The target was a Rap1a immunity protein domain-containing protein from Pseudomonadota.

Target sequence: MRFRHRIPYRNLAGLVLALSAMAAQAQQPEVYRPITAKELLAGFMEGGLATWIQDPVQRSSLSTFMATAYVLGTADSVKGQQWCPGQDVRMERFSERVMDYLADLPQARQEESAAKIVAEALGKAYPCRR

Starting minibinder sequence: MKELLEKHKGHSFFYLFIYKLVEFVGSFTDDDEVEALFEKLLEAVEESEDPDELMEKLKKQVKDYKEKNKDKPDEIVELFEKLLEAVHRRFLQ

Predicted structure:
């Protein structure tokens, strides 16, 4: 059974708090630094953006949600400037291009800013006109 | 980074997001019938090759469950239905 460790339904507040944690990251005591491309991929795949969460299902899921929001925020920020999709491009279509780009990134570049790499991937897939 | 991606289904964070959403929301139920619903939802994500077909199948499975169990509404199922609609609007439109 895929749901071996069950969380009682009274933990619905936990769901709300988990989603709110994504908005609260700016409250961490240390100086903010941009995440790297390697960290973003680990965030999608291994719970790497939510390491303070002990439950593996909650950690993995929240981390994937945070990584997704990060990519979408980057896409919104650079649309029309670094990437120029048509009116019909949907998130599922560019998500594969981003993941493939991250997965194929040479090791020498894996410590570069995740936002820089995501914008690069989007721009190569959907270039702006000259 | 390649070996990390190969450990997971698909190369698309859209499908990964949906999978994790089903897994996450399903983790809050202690009702065996609701758990069985979420197991079927996970199977649908794993089997899908088309995002529009996936969204229709997930919505149908939730709708069918609610019709069969309309005398016993469940807040986890209701939450998931609303999240599915929000995801459809945000990610596929």
């Amino acid at each position: 059974m895929r749901f071996r460790h069950r969380i009682p339904y009274r933990n619905l507040a936990g769901l709300v708090l988990a989603l709110s944690a994504m908005a609260a990251q700016a409250q961490q005591p240390e100086v903010y630094r941009p995440i790297t491309a390697k960290e973003l991929l680990a965030g999608f795949m291994e719970g790497g953006l939510a390491t303070w969460i002990q439950d593996p299902v909650q950690r993995s899921s929240l981390s994937t949600f945070m990584a997704t929001a990060y990519v979408l925020g980057t896409a919104d920020s650079v649309k029309g400037q670094q990437w120029c999709p048509g009116q019909d491009v949907r998130m599922e279509r560019f998500s594969e291009r981003v993941m493939d780009y991250l997965a194929d990134l040479p090791q020498a570049r894996q410590e570069e800013s995740a936002a820089k790499i995501v914008a690069e991937a989007l721009g190569k897939a959907y270039p702006c006109r000259r | 980074m390649k070996e990390l991606l190969e450990k997971h289904k698909g190369h698309s964070f859209f499908y990964l997001f949906i999978y994790k959403l089903v897994e996450f929301v399903g983790s809050f139920t202690d009702d065996d019938e609701v758990e069985a619903l979420f197991e079927k939802l996970l199977e649908a994500v794993e089997e899908s090759e088309d995002p529009d077909e996936l969204m229709e199948k997930l919505k149908k499975q939730v709708k069918d469950y609610k019709e069969k169990n309309k005398d016993k509404p469940d807040e986890i199922v209701e939450l998931f239905e609303k999240l599915l609609e929000a995801v459809h609007r945000r990610f596929l439109q």

All structures and binding effects described here were computed, and none was measured.

## Round 1: Positions 46 and 52

The E46H+D52L variant's affinity was estimated to be far lower than that of the starting design, which served as the reference. Binder D52 had formed a salt bridge with target R90, whereas the uncharged leucine only grazed that arginine. Binder position 46 made no lasting contact in either form, so the lost charge pair seemed the likelier cause.

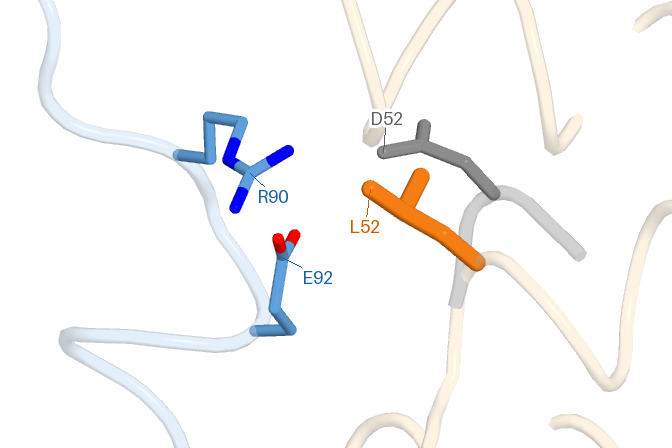
D52L beside target R90 and E92, with the old side chain gray, the new one orange and target residues blue. In every panel, a dashed line is a polar contact in that particular model; the discussion ignores those that don't recur across predictions.

## Round 2: Positions 13 and 43

F13R+E43N gave what was predicted to be a poorer binder than the reference. Binder F13, in helix 2, had nestled among target F44, T68, V71, M91, S95, V98 and M99. Arginine lay against only E96 and M99, with a backbone hydrogen bond to E96. Its charge probably suited this largely nonpolar pocket poorly. Binder position 43 stayed outside the interface.

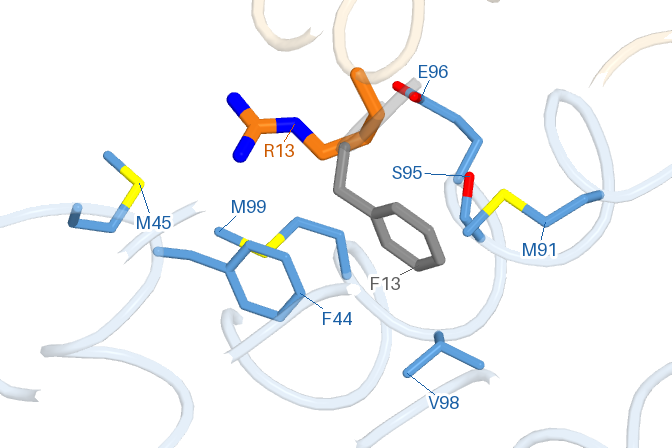
F13R with target F44, M91, S95, E96 and M99.

## Round 3: Positions 17 and 35

F17M+E35S weakened predicted binding. The ring of binder F17 had rested on target F65 and T68. Methionine kept F65 but exchanged T68 for M91, and the binder shifted on the target. A flexible chain may have located helix 2 less firmly than a flat ring, although the accompanying E35S, off the interface, was not tested separately.

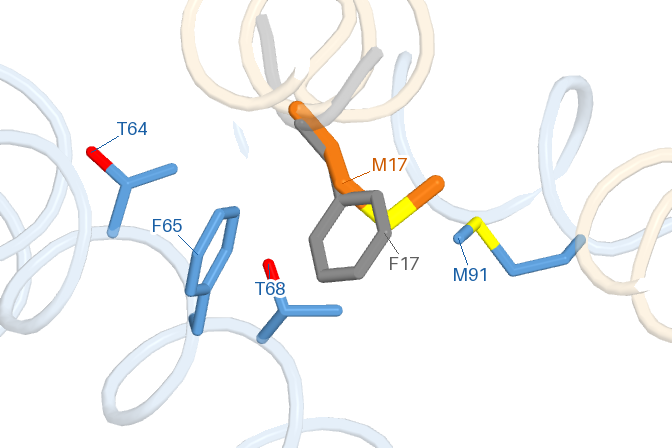
F17M with target T64, F65, T68 and M91.

## Round 4: Positions 20, 24 and 92

With K20Y+F24Y+L92F, the binder was predicted to bind far less tightly. Binder Y20 lacked the lysine's hydrogen bonds to target S60 and S61, and Y24 lost the phenylalanine's contact with target Q58. In helix 5, F92 only brushed target R90 and E92, giving up a backbone hydrogen bond to R90. Every substitution added bulk yet lost contacts, so none could be singled out.

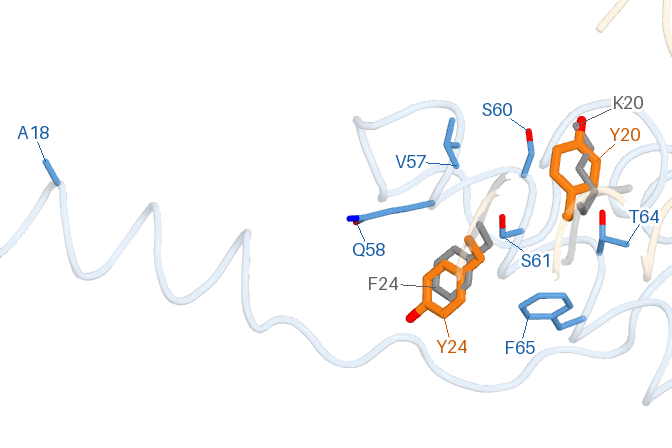
K20Y+F24Y with target Q58, S60, S61, T64 and F65.

## Round 5: Positions 1, 14 and 32

Bearing M1S+F14N+D32E, the binder was expected to bind far less strongly. It could not be placed reliably on the target, leaving its new contacts unknown. Of the replaced residues, only F14 had held steady contacts, lying against target M91 and E92 with a backbone hydrogen bond to S95. Exchanging that ring for a small polar amide was the most plausible cause.

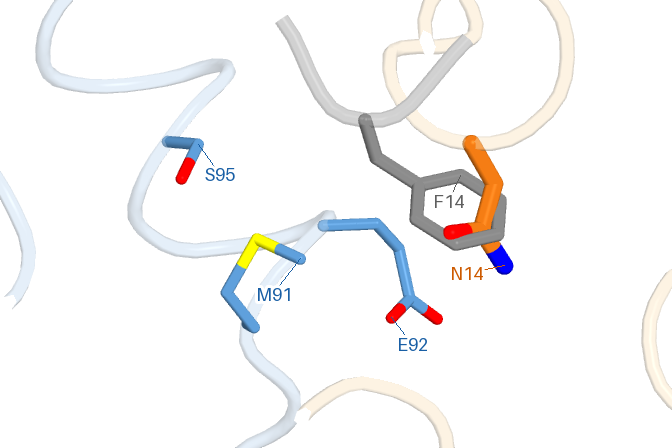
F14N with target M91, E92 and S95.

## Round 6: Positions 16 and 46

The binder bearing L16I+E46D was modelled as engaging the target less tightly than the reference did. Binder L16 had packed against target F44 and T64, but isoleucine merely skimmed that surface, while position 46 remained out of contact. Isoleucine branches closer to the backbone than leucine, suggesting that shape mattered here as well as hydrophobicity.

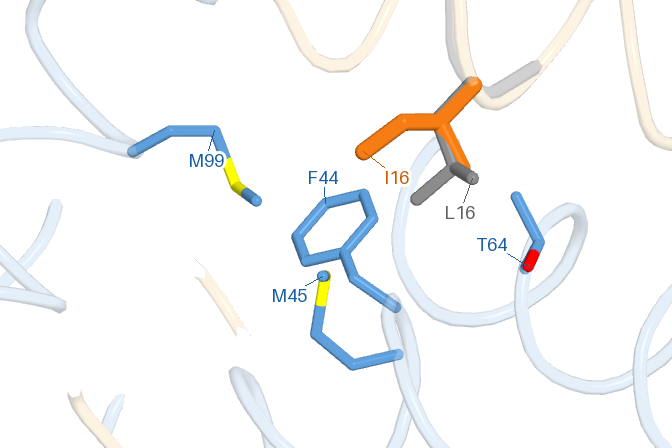
L16I with target F44, M45, T64 and M99.

## Round 7: Position 13

The F13W variant's affinity was estimated to be higher than that of the reference. Tryptophan retained contact with target F44, T68, S95 and M99, traded V71, M91 and V98 for E92, and added a hydrogen bond to T68 and a backbone one to E96. The binder shifted, and its G10 and H11 gained hydrogen bonds to target R93. The benefit may have come from the indole, which is both aromatic and a hydrogen bond donor, or from the repositioning. This variant became the reference.

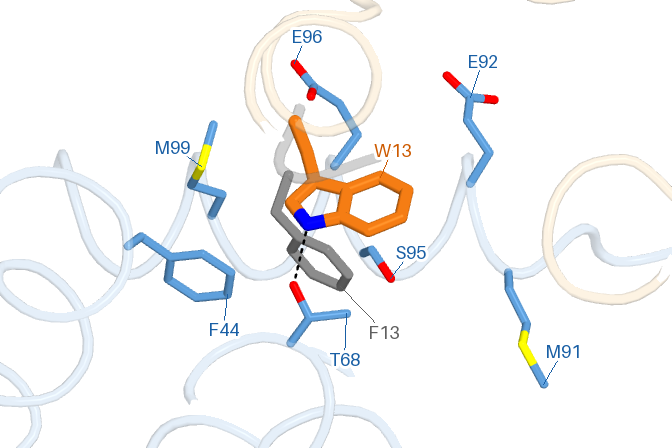
F13W with target F44, T68, E92, S95, E96 and M99.

## Round 8: Positions 14, 16 and 52

F14Y+L16E+D52E yielded a much poorer predicted binder than the reference. Binder Y14 still lay against target E92, and E52 preserved the salt bridge with target R90. Binder E16, however, lost the leucine's packing against target F44, T64 and M99, and the binder moved. Placing a carboxylate beside that mostly nonpolar patch was probably the main cost.

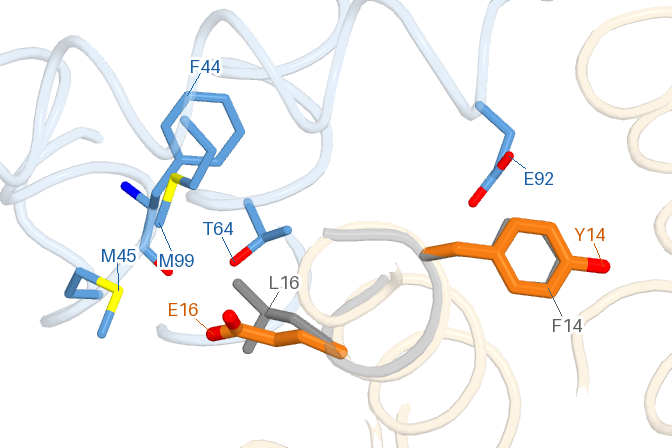
F14Y+L16E with target F44, M45, T64, E92 and M99.

## Round 9: Positions 17 and 28

F17H+F28T greatly weakened computed binding. Binder H17 kept contact with target F65 and T68 and hydrogen bonded to T68, but W13 lost its own bond to that threonine. The binder loop let go of target R93, and the smaller T28 scarcely reached target Q58. A new hydrogen bond apparently counted for little when existing interactions were displaced.

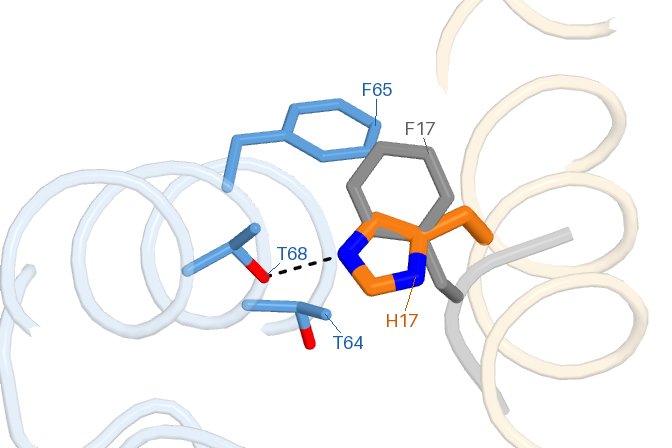
F17H with target T64, F65 and T68.

## Round 10: Position 24

With F24Q, the binder was predicted to bind much less tightly. Glutamine still touched target Q58 and S61, even hydrogen bonding to S61, but lost the ring's contact with target F65. Nearby, binder K20 lost its backbone bond to S61, and binder F28 left Q58. This lone substitution suggested that aromatic packing was worth more here than an added polar contact.

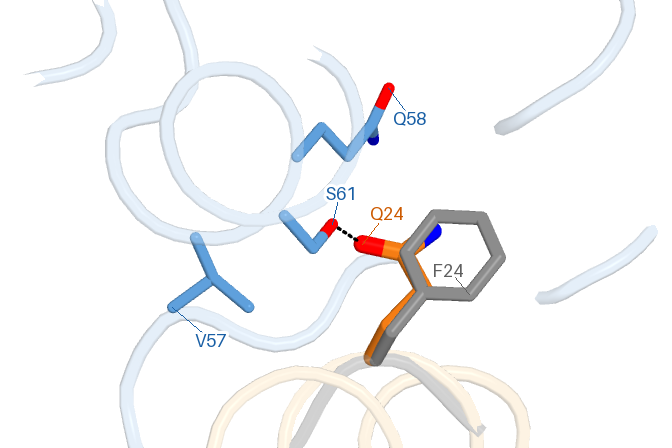
F24Q with target V57, Q58 and S61, the old binder superimposed on the new pose.

## Round 11: Positions 20, 50 and 82

Bearing K20R+D50T+K82A, the binder was expected to bind with about unchanged strength. Arginine's broad guanidinium group offers more hydrogen bond donors than lysine's amine, and binder R20 bonded to target T64 and the backbone of F44, M45 and S60. The other substituted positions had no stable target contact. The richer network brought no evident net gain, and the reference stood.

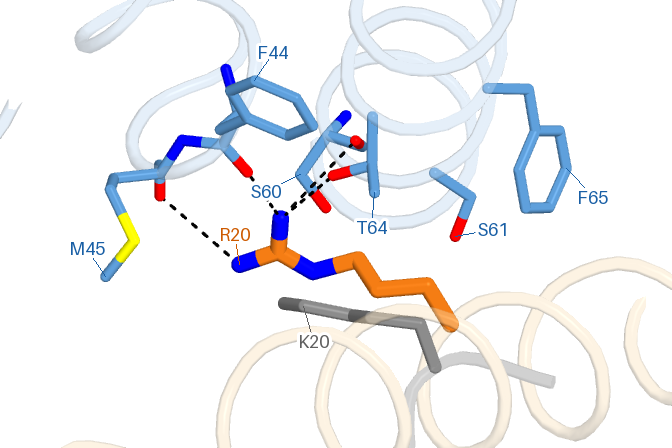
K20R with target F44, M45, S60, S61 and T64.

## Round 12: Positions 13, 20 and 91

The binder bearing W13F+K20R+F91L was modelled as engaging the target far less tightly than the reference did. Binder F13 resumed its original contacts, R20 bonded to target S60 and T64, and the loop lost its bonds to target E92 and R93. Binder L91 kept target M91 but lost L72 and a backbone bond with E92. Since K20R had been tolerated, suspicion fell on the other substitutions, whose effects could not be separated.

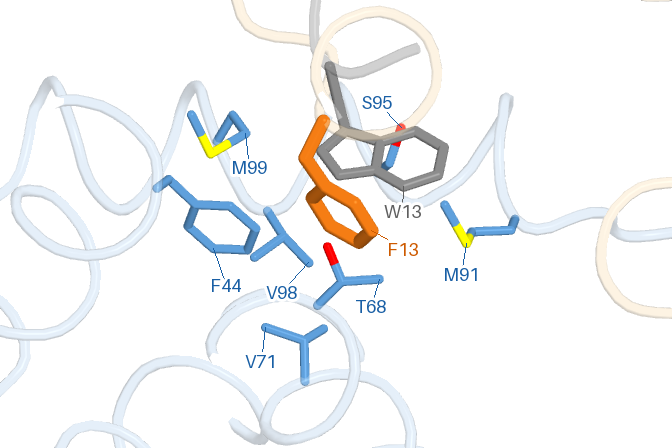
W13F with target F44, T68, V71, M91, V98 and M99.

## Round 13: Position 11

The H11E variant's affinity was estimated to be far below that of the reference. Binder H11 had hydrogen bonded to target E92 and R93 from the loop preceding helix 2. Glutamate made only a backbone bond to target E96, and the binder changed position. Repulsion from the acidic E92 and E96 may have outweighed any attraction to R93.

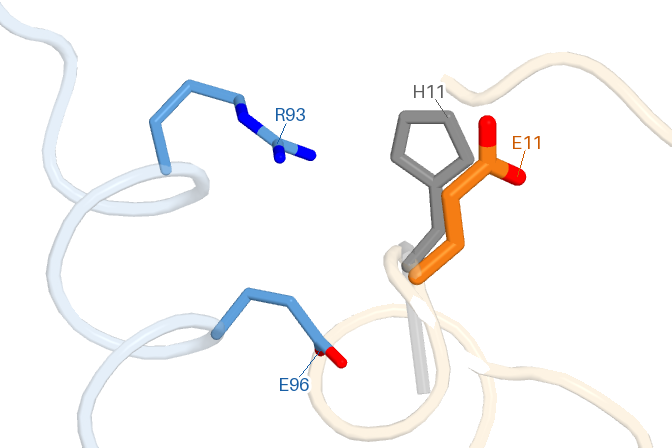
H11E with target R93 and E96, the old binder superimposed on the new pose.

## Round 14: Positions 14, 16 and 92

F14Y+L16D+L92F was predicted to make a far poorer binder than the reference. Binder Y14 retained target E92, but D16 lost target F44 and M99 and hardly reached T64. Binder F92 leaned on target R90 without the former backbone hydrogen bond. An acid again seemed ill suited to position 16, though both acidic variants also carried F14Y, which could have contributed.

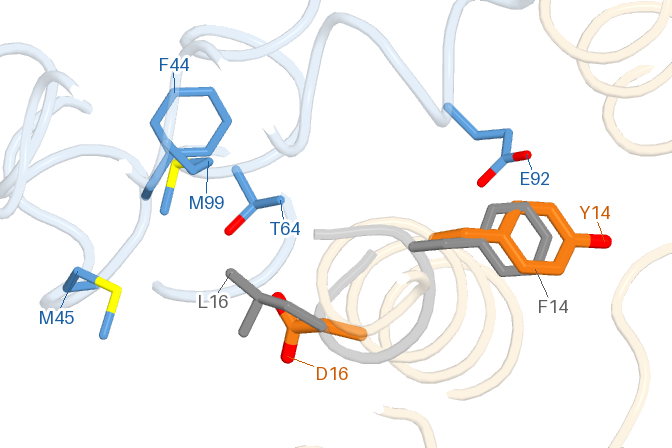
F14Y+L16D with target F44, T64, E92 and M99.

## Round 15: Position 90

R90I sharply weakened predicted binding. The binder's R90, in helix 5, had only grazed target M91, and isoleucine actually packed against it more fully. The contacts did not explain this outcome.

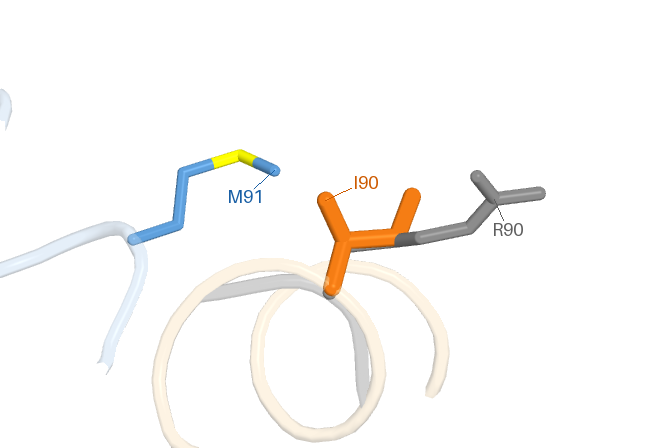
Binder substitution R90I beside target M91.

## Round 16: Positions 12, 20 and 43

With S12R+K20R+E43D, the binder was predicted to bind more tightly. Binder R12 kept the serine's backbone bond to target E96 and added a salt bridge with D100. Binder R20 bonded to target T64 and the backbone of F44 and M45, while D43 stayed off the interface. Given the neutral result of round 11, the new charge pair was a plausible source of the gain, but it was not isolated. All three substitutions entered the reference.

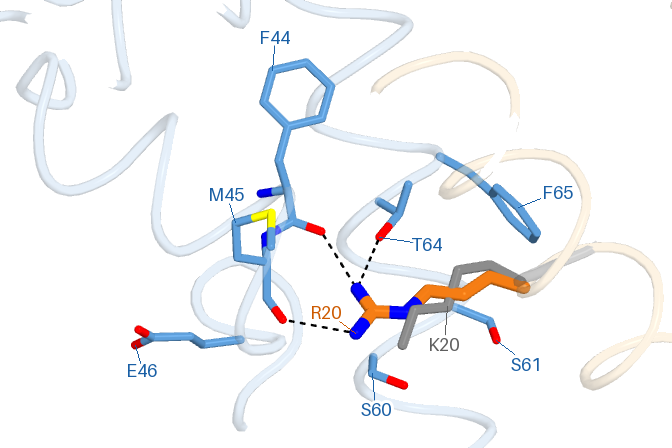
K20R with target F44, M45, S60, S61 and T64.

## Round 17: Positions 11, 12 and 13

Bearing H11F+R12S+W13R, the binder was expected to bind much less strongly. Binder F11 could not reproduce the histidine's hydrogen bonds to target E92 and R93, and S12 gave up the salt bridge with target D100. As in round 2, binder R13 touched only target E96 and M99. Polar anchoring and pocket filling were lost together, and both probably mattered.

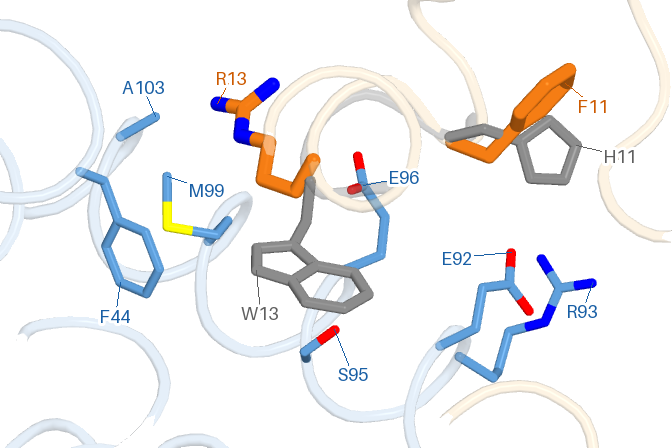
H11F+W13R with target F44, E92, R93, E96 and M99.

## Round 18: Positions 13 and 88

The binder bearing W13F+H88D was modelled as engaging the target more tightly than the reference did. Binder F13 lost the hydrogen bond to target T68 but kept the tryptophan's packing partners and backbone bond to E96. Unlike in round 12, the loop stayed bonded to target E92 and R93, so tryptophan may have become dispensable in this background. Binder position 88 had no persistent contact before or after, and the contacts left the gain unexplained. Both substitutions were kept.

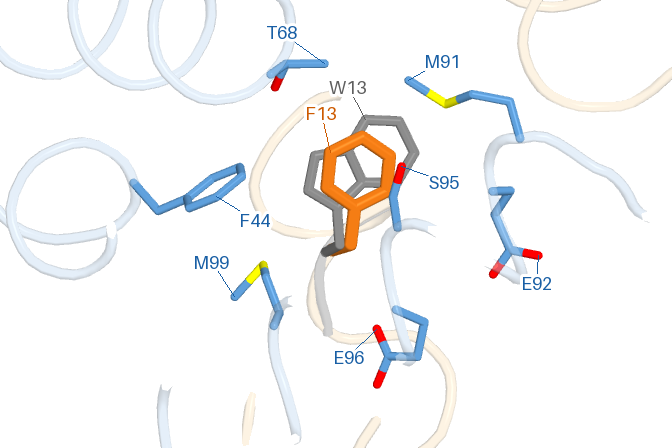
W13F with target F44, T68, M91, E92, S95, E96 and M99.

## The final design and the target's preferences

The best design came from round 18 and was predicted to bind far better than the start. It carried S12R+K20R+E43D+H88D, with position 13 back at phenylalanine.

Final sequence: MKELLEKHKGHRFFYLFIYRLVEFVGSFTDDDEVEALFEKLLDAVEESEDPDELMEKLKKQVKDYKEKNKDKPDEIVELFEKLLEAVDRRFLQ

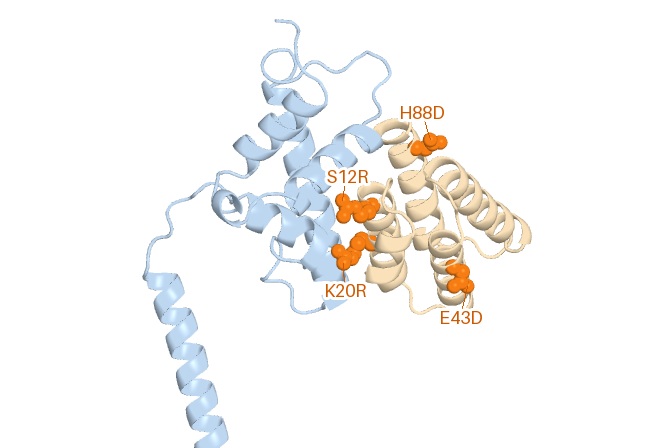
The final complex, with the target pale blue, the binder pale orange and side chains differing from the start as orange spheres.

The predictions favored a hydrophobic face on binder helix 2. This meant phenylalanine or tryptophan at 13, depending on background, in the pocket around target F44, T68 and M99; leucine at 16 against target F44 and T64; and phenylalanines at 17 and 24 against target F65. Phenylalanine also appeared preferable at 14, beside target E92.

Around that face, they favored polar anchors: binder H11 for target E92 and R93, R12 for the acidic target E96 and D100, R20 or K20 for hydrogen bonds near target S61, and D52 for target R90. In binder helix 5, they supported keeping R90, along with F91 and L92, whose backbones bonded to the target.

The predictions disfavored charge at binder positions 13 and 16, isoleucine at 16, glutamate at 11, polar replacements for the interface phenylalanines, and aromatic rings at 20 and 92. The evidence was most direct at 11, 13, 24 and 90, where substitutions were tried alone; the other preferences were inferred from combinations.